Sequence edits in a minibinder against DsbL

The target is the thiol:disulfide interchange protein DsbL from Photobacterium damselae.

Target sequence: MKYFLYLVATAVVPEIKKLTGVKDIRSVHVTFNESAQLAAFVYYAAAIQSPNGEPSDKLTEQLFAYTQDTPKDTPMDKRKEMLNNLFAQYKMNSPYQLTQTQQEEVFSKMDQAQKIIEAANITSVPTFIVNGKYLVNTPAHKNLQDLANTIKYLEAK

Starting binder sequence: MYKFDLLYKSKVGNRRRYFAIVEDEDGDLGAYILEVDSDGEISEEEVIEKLEEKIKSKKESREKQ

The predicted pose of the binder on its target:
């Protein structure tokens, strides 16, 4: 397995990809609380149905927007409809439409993500891990370009 | 009143895992995992009851912080 750049659930992944030119970024979604578990379930439902196990940048942005921007008072039935429509645009089964095999695959991904988070002692997002061994101190950076420079440097080591 | 979508169940030995999307009385949506030790299949009603207990317990702990 080649090295991976881990990004724990954030909207900055597409921009970091642009700034670094790194193509091999794998996302690890957090499961810290009940809303994070829901977001992870939605993300991994898309990921298991995506080429190479990672949703496209566009789909990733739409999933994040769904999670962050859906009005708080939106009823559960409407949230379900919104997810079904979004996934249908990509010819994917939504989280509510997964086969039993797909559900088991999603939970395997969520269990794996939680093990990575625990092993790396990740307590906040975003967190970048370069080549499986360099944990990037994100708050120490001035801006996204500064962060991207660090990631590029560490990738080359 | 809680609304539940029970989406998943699995079994490893006597350990059963259930996953539900829940809308609580405040309209907050979350996903909950329930794990139980059971030789036999438990009813959906019992799963929902145990999930309600879990949600209530978590809300009580947060209010006391």
């Amino acid at each position: 397995m080649k090295y991976f750049l881990y990004l724990v659930a954030t909207a900055v992944v597409p921009e970091i990809k642009k700034l670094t030119g790194v193509k091999d970024i794998r996302s690890v979604h957090v499961t810290f609380n009940e809303s994070a578990q829901l977001a992870a379930f939605v993300y991994y439902a898309a990921a298991i149905q995506s080429p190479n196990g990672e949703p496209s940048d566009k789909l990733t942005e739409q999933l994040f927007a769904y999670t962050q921007d859906t009005p708080k008072d939106t009823p559960m039935d409407k949230r379900k409809e919104m997810l079904n429509n979004l996934f249908a645009q990509y010819k994917m089964n939504s989280p509510y439409q997964l086969t039993q095999t797909q559900q088991e695959e999603v939970f395997s991904k969520m269990d794996q993500a939680q093990k990575i988070i625990e092993a790396a002692n990740i307590t906040s997002v975003p967190t970048f891990i370069v080549n499986g061994k360099y944990l990037v101190n994100t708050p120490a950076h001035k801006n996204l370009q500064d962060l991207a420079n660090t990631i590029k440097y560490l990738e080359a080591k | 009143m809680y609304k539940f979508d029970l989406l998943y169940k699995s079994k490893v030995g006597n350990r059963r895992r259930y996953f539900a999307i829940v809308e609580d009385e405040d309209g907050d949506l979350g996903a909950y995992i329930l794990e139980v030790d059971s030789d036999g299949e438990i009813s959906e009603e019992e799963v929902i009851e145990k999930l309600e207990e879990k949600i209530k317990s978590k809300k009580e702990s947060r209010e006391k912080q």

All structures and outcomes here are computed predictions, and none has been tested by experiment.

The first mutant, G30A, ranks about the same as the starting design and is not kept. The glycine, in the binder's third strand, only grazes target E34, S35 and L38. Alanine rests against E34, and binder I33 comes to meet target Q37, but these additions bring no clear benefit.

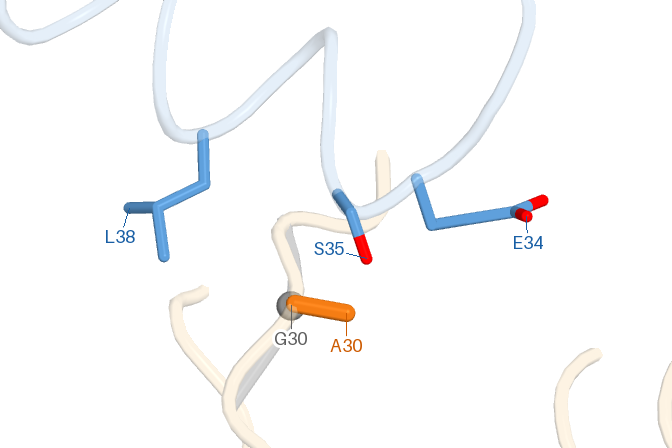
G30A beside target E34, S35 and L38, with the old side chain in gray, the new one in orange and target residues in blue. Only one of the repeated predictions is pictured each time, with dashes for its possible hydrogen bonds; only those that persist from model to model count as bonds in the text.

With F4L, in the first strand, the modelled interaction gets stronger. Both side chains merely brush target M76, so the effect is probably indirect. Among the neighbours, binder K3 now lies against M76, D5 hydrogen bonds to target Y96 and L6 reaches target F41, although binder I21 leaves Y96. This becomes the best design so far.

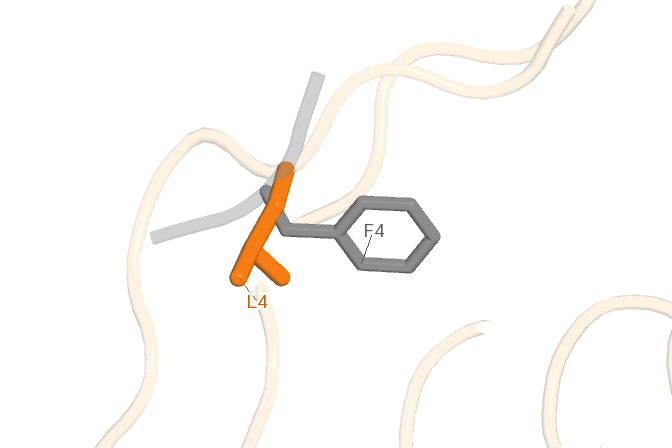
The F4L edit, with no target residue near enough to be drawn.

The mutant L7V/E41D ranks worse and is set aside. Neither binder position, 7 in the first strand or 41 in a loop, holds a lasting contact with the target before or after. The contacts that K3, D5 and L6 had just made disappear while others form, including new ones with target F107. The strand may have shifted, but neither edit can be singled out.

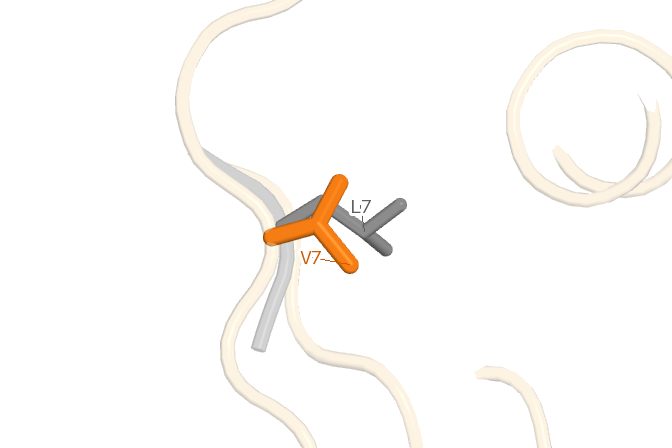
The L7V edit, with no target residue close enough to show.

Computed binding goes down with Y8A, which is not adopted. This first-strand tyrosine sits against target F41, L98, Q103 and F107 and hydrogen bonds to the backbone of P95, Y96 and L98. Alanine still touches F41, Q103 and F107 but gives up the rest. Binder K9 and S10 gain hydrogen bonds to target Q103 and E104, apparently too little to compensate, especially as binder A31 loses its backbone bond to target E34.

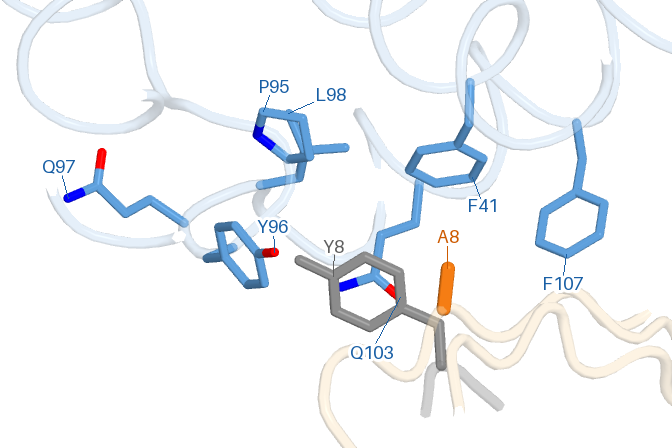
Y8A among target F41, P95, Y96, Q97, L98, Q103 and F107.

Y8F ranks far worse, and the model cannot place the binder reliably, so the tyrosine stays. Phenylalanine lacks only the hydroxyl, the group able to make those bonds to the target backbone. Since alanine costs less, one reading is that a bulky ring suits this site only when a polar tip anchors it.

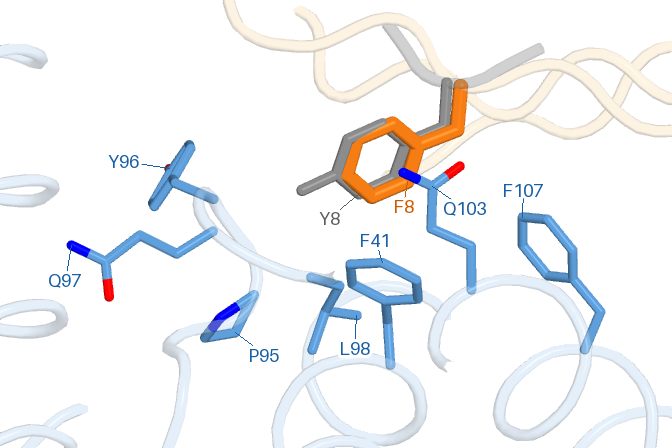
Y8F shown with target F41, P95, Y96, Q97, L98, Q103 and F107.

The mutant Y8A/L29E is predicted to bind more tightly than the best design so far and takes its place. A8 again touches target F41, Q103 and F107, while binder L7 settles against target P95 and Y96. In the third strand, glutamate 29 keeps the leucine's contacts with target L38 and R79, and adds a salt bridge to R79 and a hydrogen bond to target Y66. Because Y8A alone ranks worse, the credit goes to L29E, at least alongside A8. It likely works because its methylenes preserve the packing while its carboxylate answers the arginine's charge.

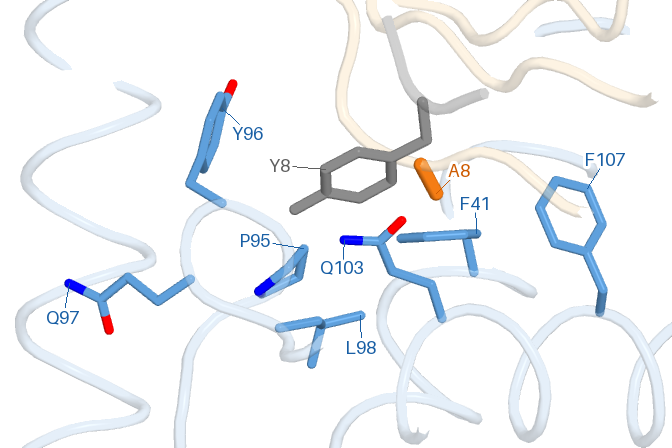
The Y8A edit of Y8A/L29E, with target F41, P95, Y96, Q97, L98, Q103 and F107.

A31Y makes the modelled interaction much weaker and is discarded. This third-strand alanine lies against target Q37 and L38, with its backbone hydrogen bonded to Q37 and to the backbone of E34. Tyrosine touches E34 and L38 but loses those bonds, and binder K9, S10 and I21 lose contacts too. The ring probably holds the strand too far from the target helix.

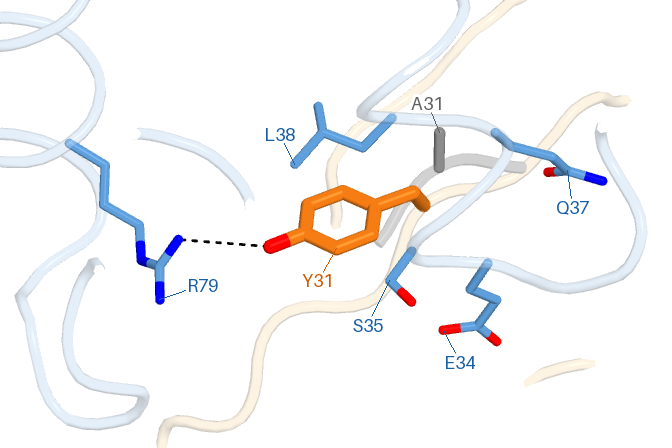
A31Y with target E34, S35, Q37, L38 and R79.

Two residues along, I33T is predicted to be very harmful and is dropped. The isoleucine only skims target Q37 and M110, and threonine makes no persistent contact. Across the sheet, binder L7 and K9 lose contacts while D5 and L6 gain some. So light a touch hardly explains the size of the loss; the isoleucine may help support the binder's own fold.

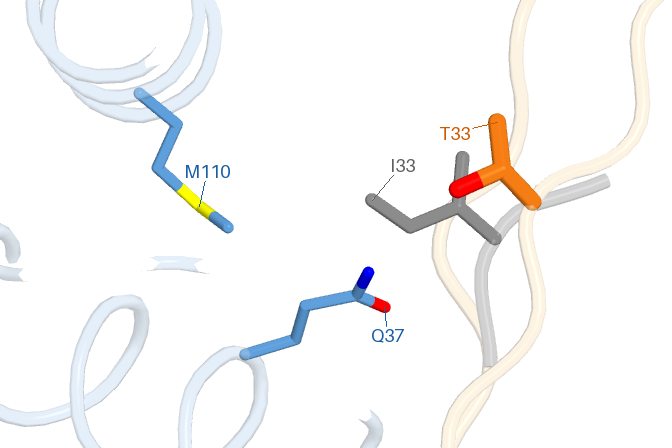
I33T near target Q37 and M110.

L7V, now on its own, ranks better and is carried forward. The leucine lies against target P95 and Y96, whereas valine sits against F41 and Y96. Binder R15 also gains a salt bridge to target D111, and F19 reaches target M110. Valine favors strands and may fit well between the two aromatic rings. The earlier result with L7V/E41D could reflect either E41D or the different background, which still had Y8 and L29.

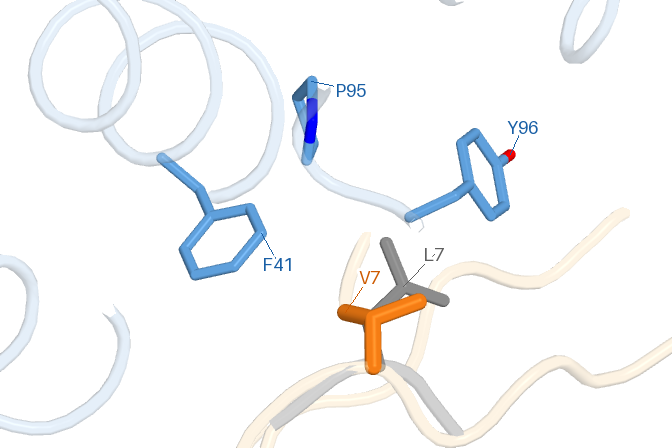
L7V beside target F41, P95 and Y96.

I42L is predicted to be harmless but no help, and the isoleucine is retained. Neither side chain at this binder loop position engages the target. The bridge from binder R15 to target D111 disappears, a hint that it contributes little.

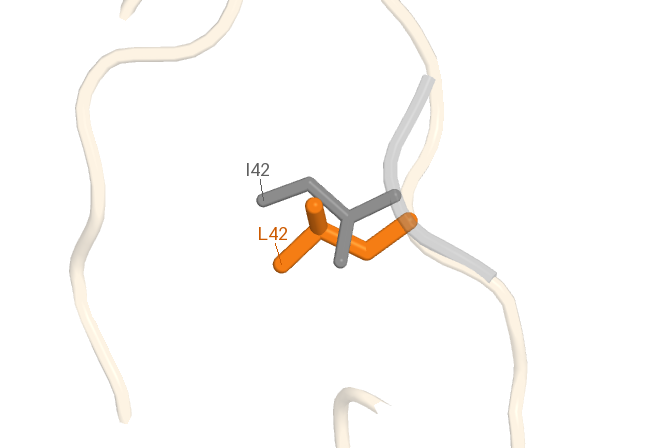
The I42L edit, with no target residue within drawing range.

Computed binding falls sharply for K11P/Y32M, so neither edit is kept. K11, in the first strand, hydrogen bonds through its backbone to target E104; proline, which has no amide hydrogen, simply rests against that residue. Binder S10 loses its bond to E104 as well. In the third strand, Y32 lies against target E34, which methionine scarcely reaches. Proline may distort the strand, but the two edits cannot be separated here.

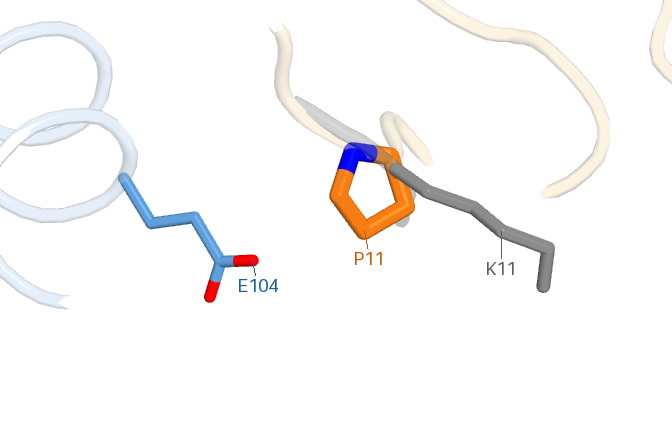
The K11P edit of K11P/Y32M, next to target E104.

A8P/A31S also ranks far worse and goes no further. Proline keeps the alanine's contacts with target F41 and Q103, but neighbouring binder V7 comes away from F41 and Y96, and S10 loses its hydrogen bond to target E104. Serine 31 bonds to the backbone of target E34, yet the alanine's backbone bonds and its packing against Q37 and L38 are gone. A disturbed first strand, a polar group in a snug site, or both could be responsible.

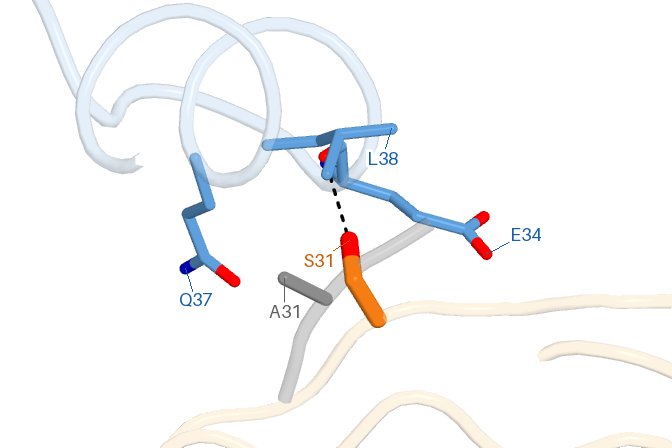
The A31S edit of A8P/A31S, with target E34, Q37 and L38.

R15V leaves computed binding about where it was and is not taken up. Valine at this second-strand position cannot replace the salt bridge to target D111, and binder K11 loses its backbone bond to target E104. As with I42L, the R15 bridge looks dispensable, perhaps because binder R17 can also pair with D111.

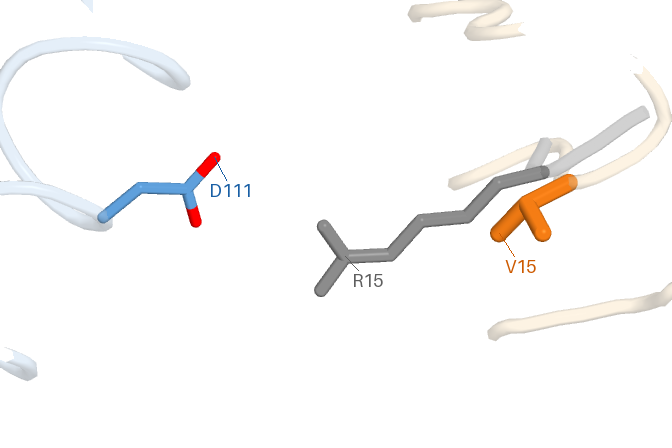
R15V and target D111.

With A31R the design ranks far worse, and alanine remains. No trustworthy bound arrangement emerges, so there are no new contacts to read. Arginine might in principle pair with target E34, but it is probably too long for the space that alanine fills against Q37 and L38.

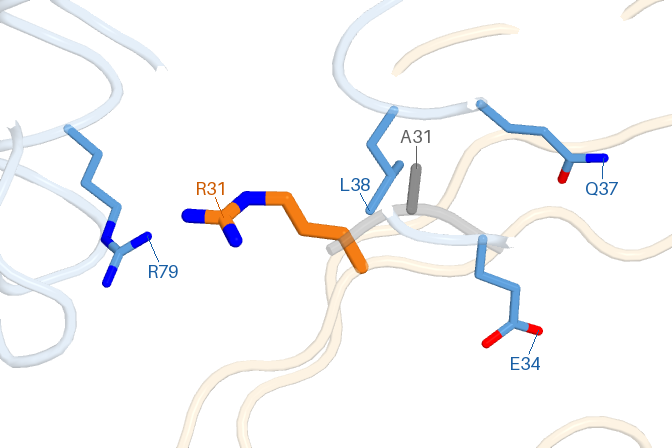
A31R with target E34, Q37, L38 and R79.

Y32H makes no real difference to the modelled interaction, and the tyrosine stays. Histidine leans against target E34 just as tyrosine does, suggesting that either ring can do this job.

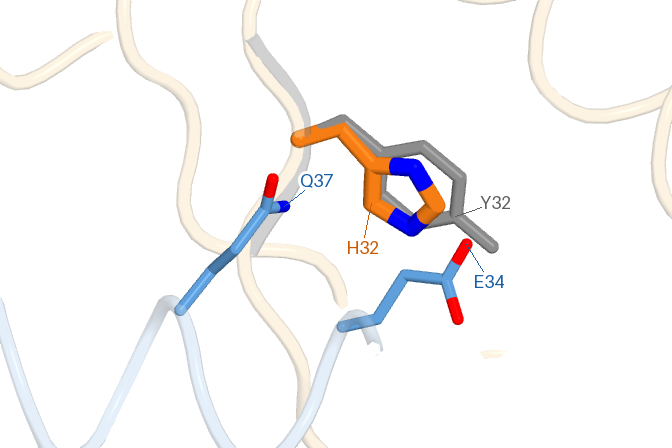
Y32H alongside target E34 and Q37.

A31F is predicted to be severely harmful and is rejected. As with arginine, the model finds no convincing placement for the binder. Together with the tyrosine result, this suggests that the site beside target Q37 and L38 has no room for bulk, whether charged, polar or hydrophobic.

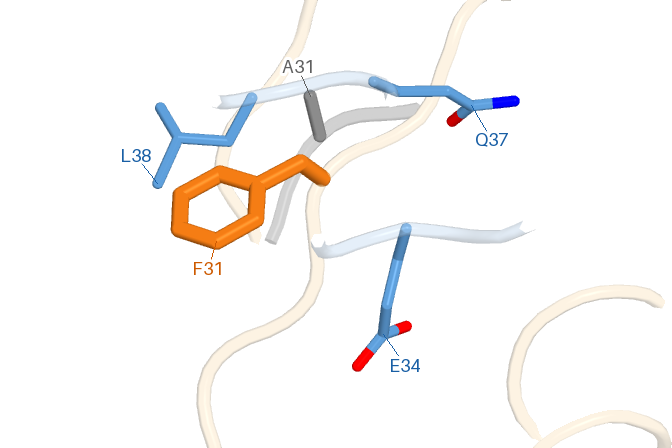
A31F beside target E34, Q37 and L38.

The mutant D28N ranks level with the best design so far, which stands. In the third strand, the aspartate's salt bridge to target K72 becomes a hydrogen bond from asparagine. A neutral polar partner seems sufficient for this lysine in a target loop.

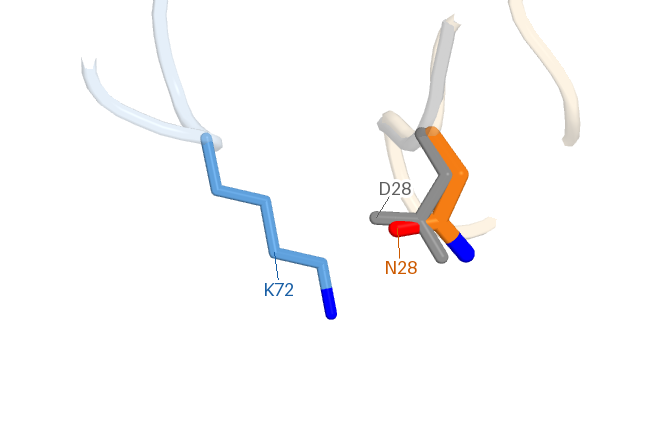
D28N and target K72.

Computed binding goes up with F19L, and the edit is kept. The second-strand phenylalanine contacts target F41, F107 and M110, while leucine contacts only F41. Meanwhile binder D5 leaves target M76 and forms a salt bridge with target K80. The smaller side chain may let the sheet settle more comfortably, though the local contacts alone do not explain the gain.

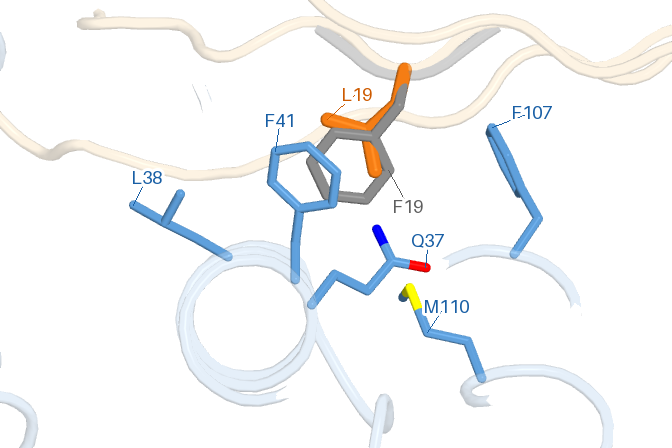
F19L among target Q37, L38, F41, F107 and M110.

The best design overall carries F4L/L7V/Y8A/F19L/L29E. It ranks far better than the start, and its interface is predicted with confidence.

Final binder sequence: MYKLDLVAKSKVGNRRRYLAIVEDEDGDEGAYILEVDSDGEISEEEVIEKLEEKIKSKKESREKQ

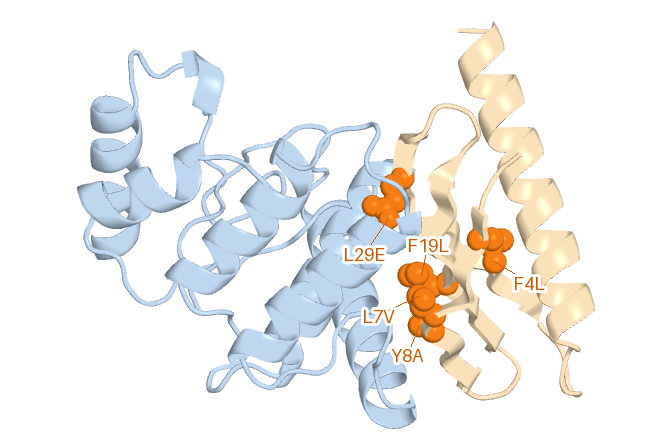
The whole final complex, with the target in pale blue, the binder in pale orange and side chains that differ from the start as orange spheres.

The predictions favor a three-stranded face with modest hydrophobic side chains over target L38, F41, M76, Y96 and F107. Binder V7, A8, L19 and I21 supply these, with alanine at 8 favored only in the company of L29E. Position 31 is best left as alanine, apparently so that the backbone can reach target E34 and Q37. Isoleucine at 33 and leucine at 4 are also preferred, probably for indirect reasons.

Around that centre, the models favor glutamate at binder position 29, facing target R79. Binder D5, R17 and K58 pair with target K80, D111 and E34, and binder residues 9 to 11 hydrogen bond to target Q100, Q103 and E104, although none of these contacts is tested in isolation. The charges at binder positions 15 and 28 appear optional, and position 32 accepts tyrosine or histidine. The things to avoid are large side chains at 31, threonine at 33, phenylalanine in place of tyrosine at 8 and, less certainly because they come only in paired edits, prolines in the first strand.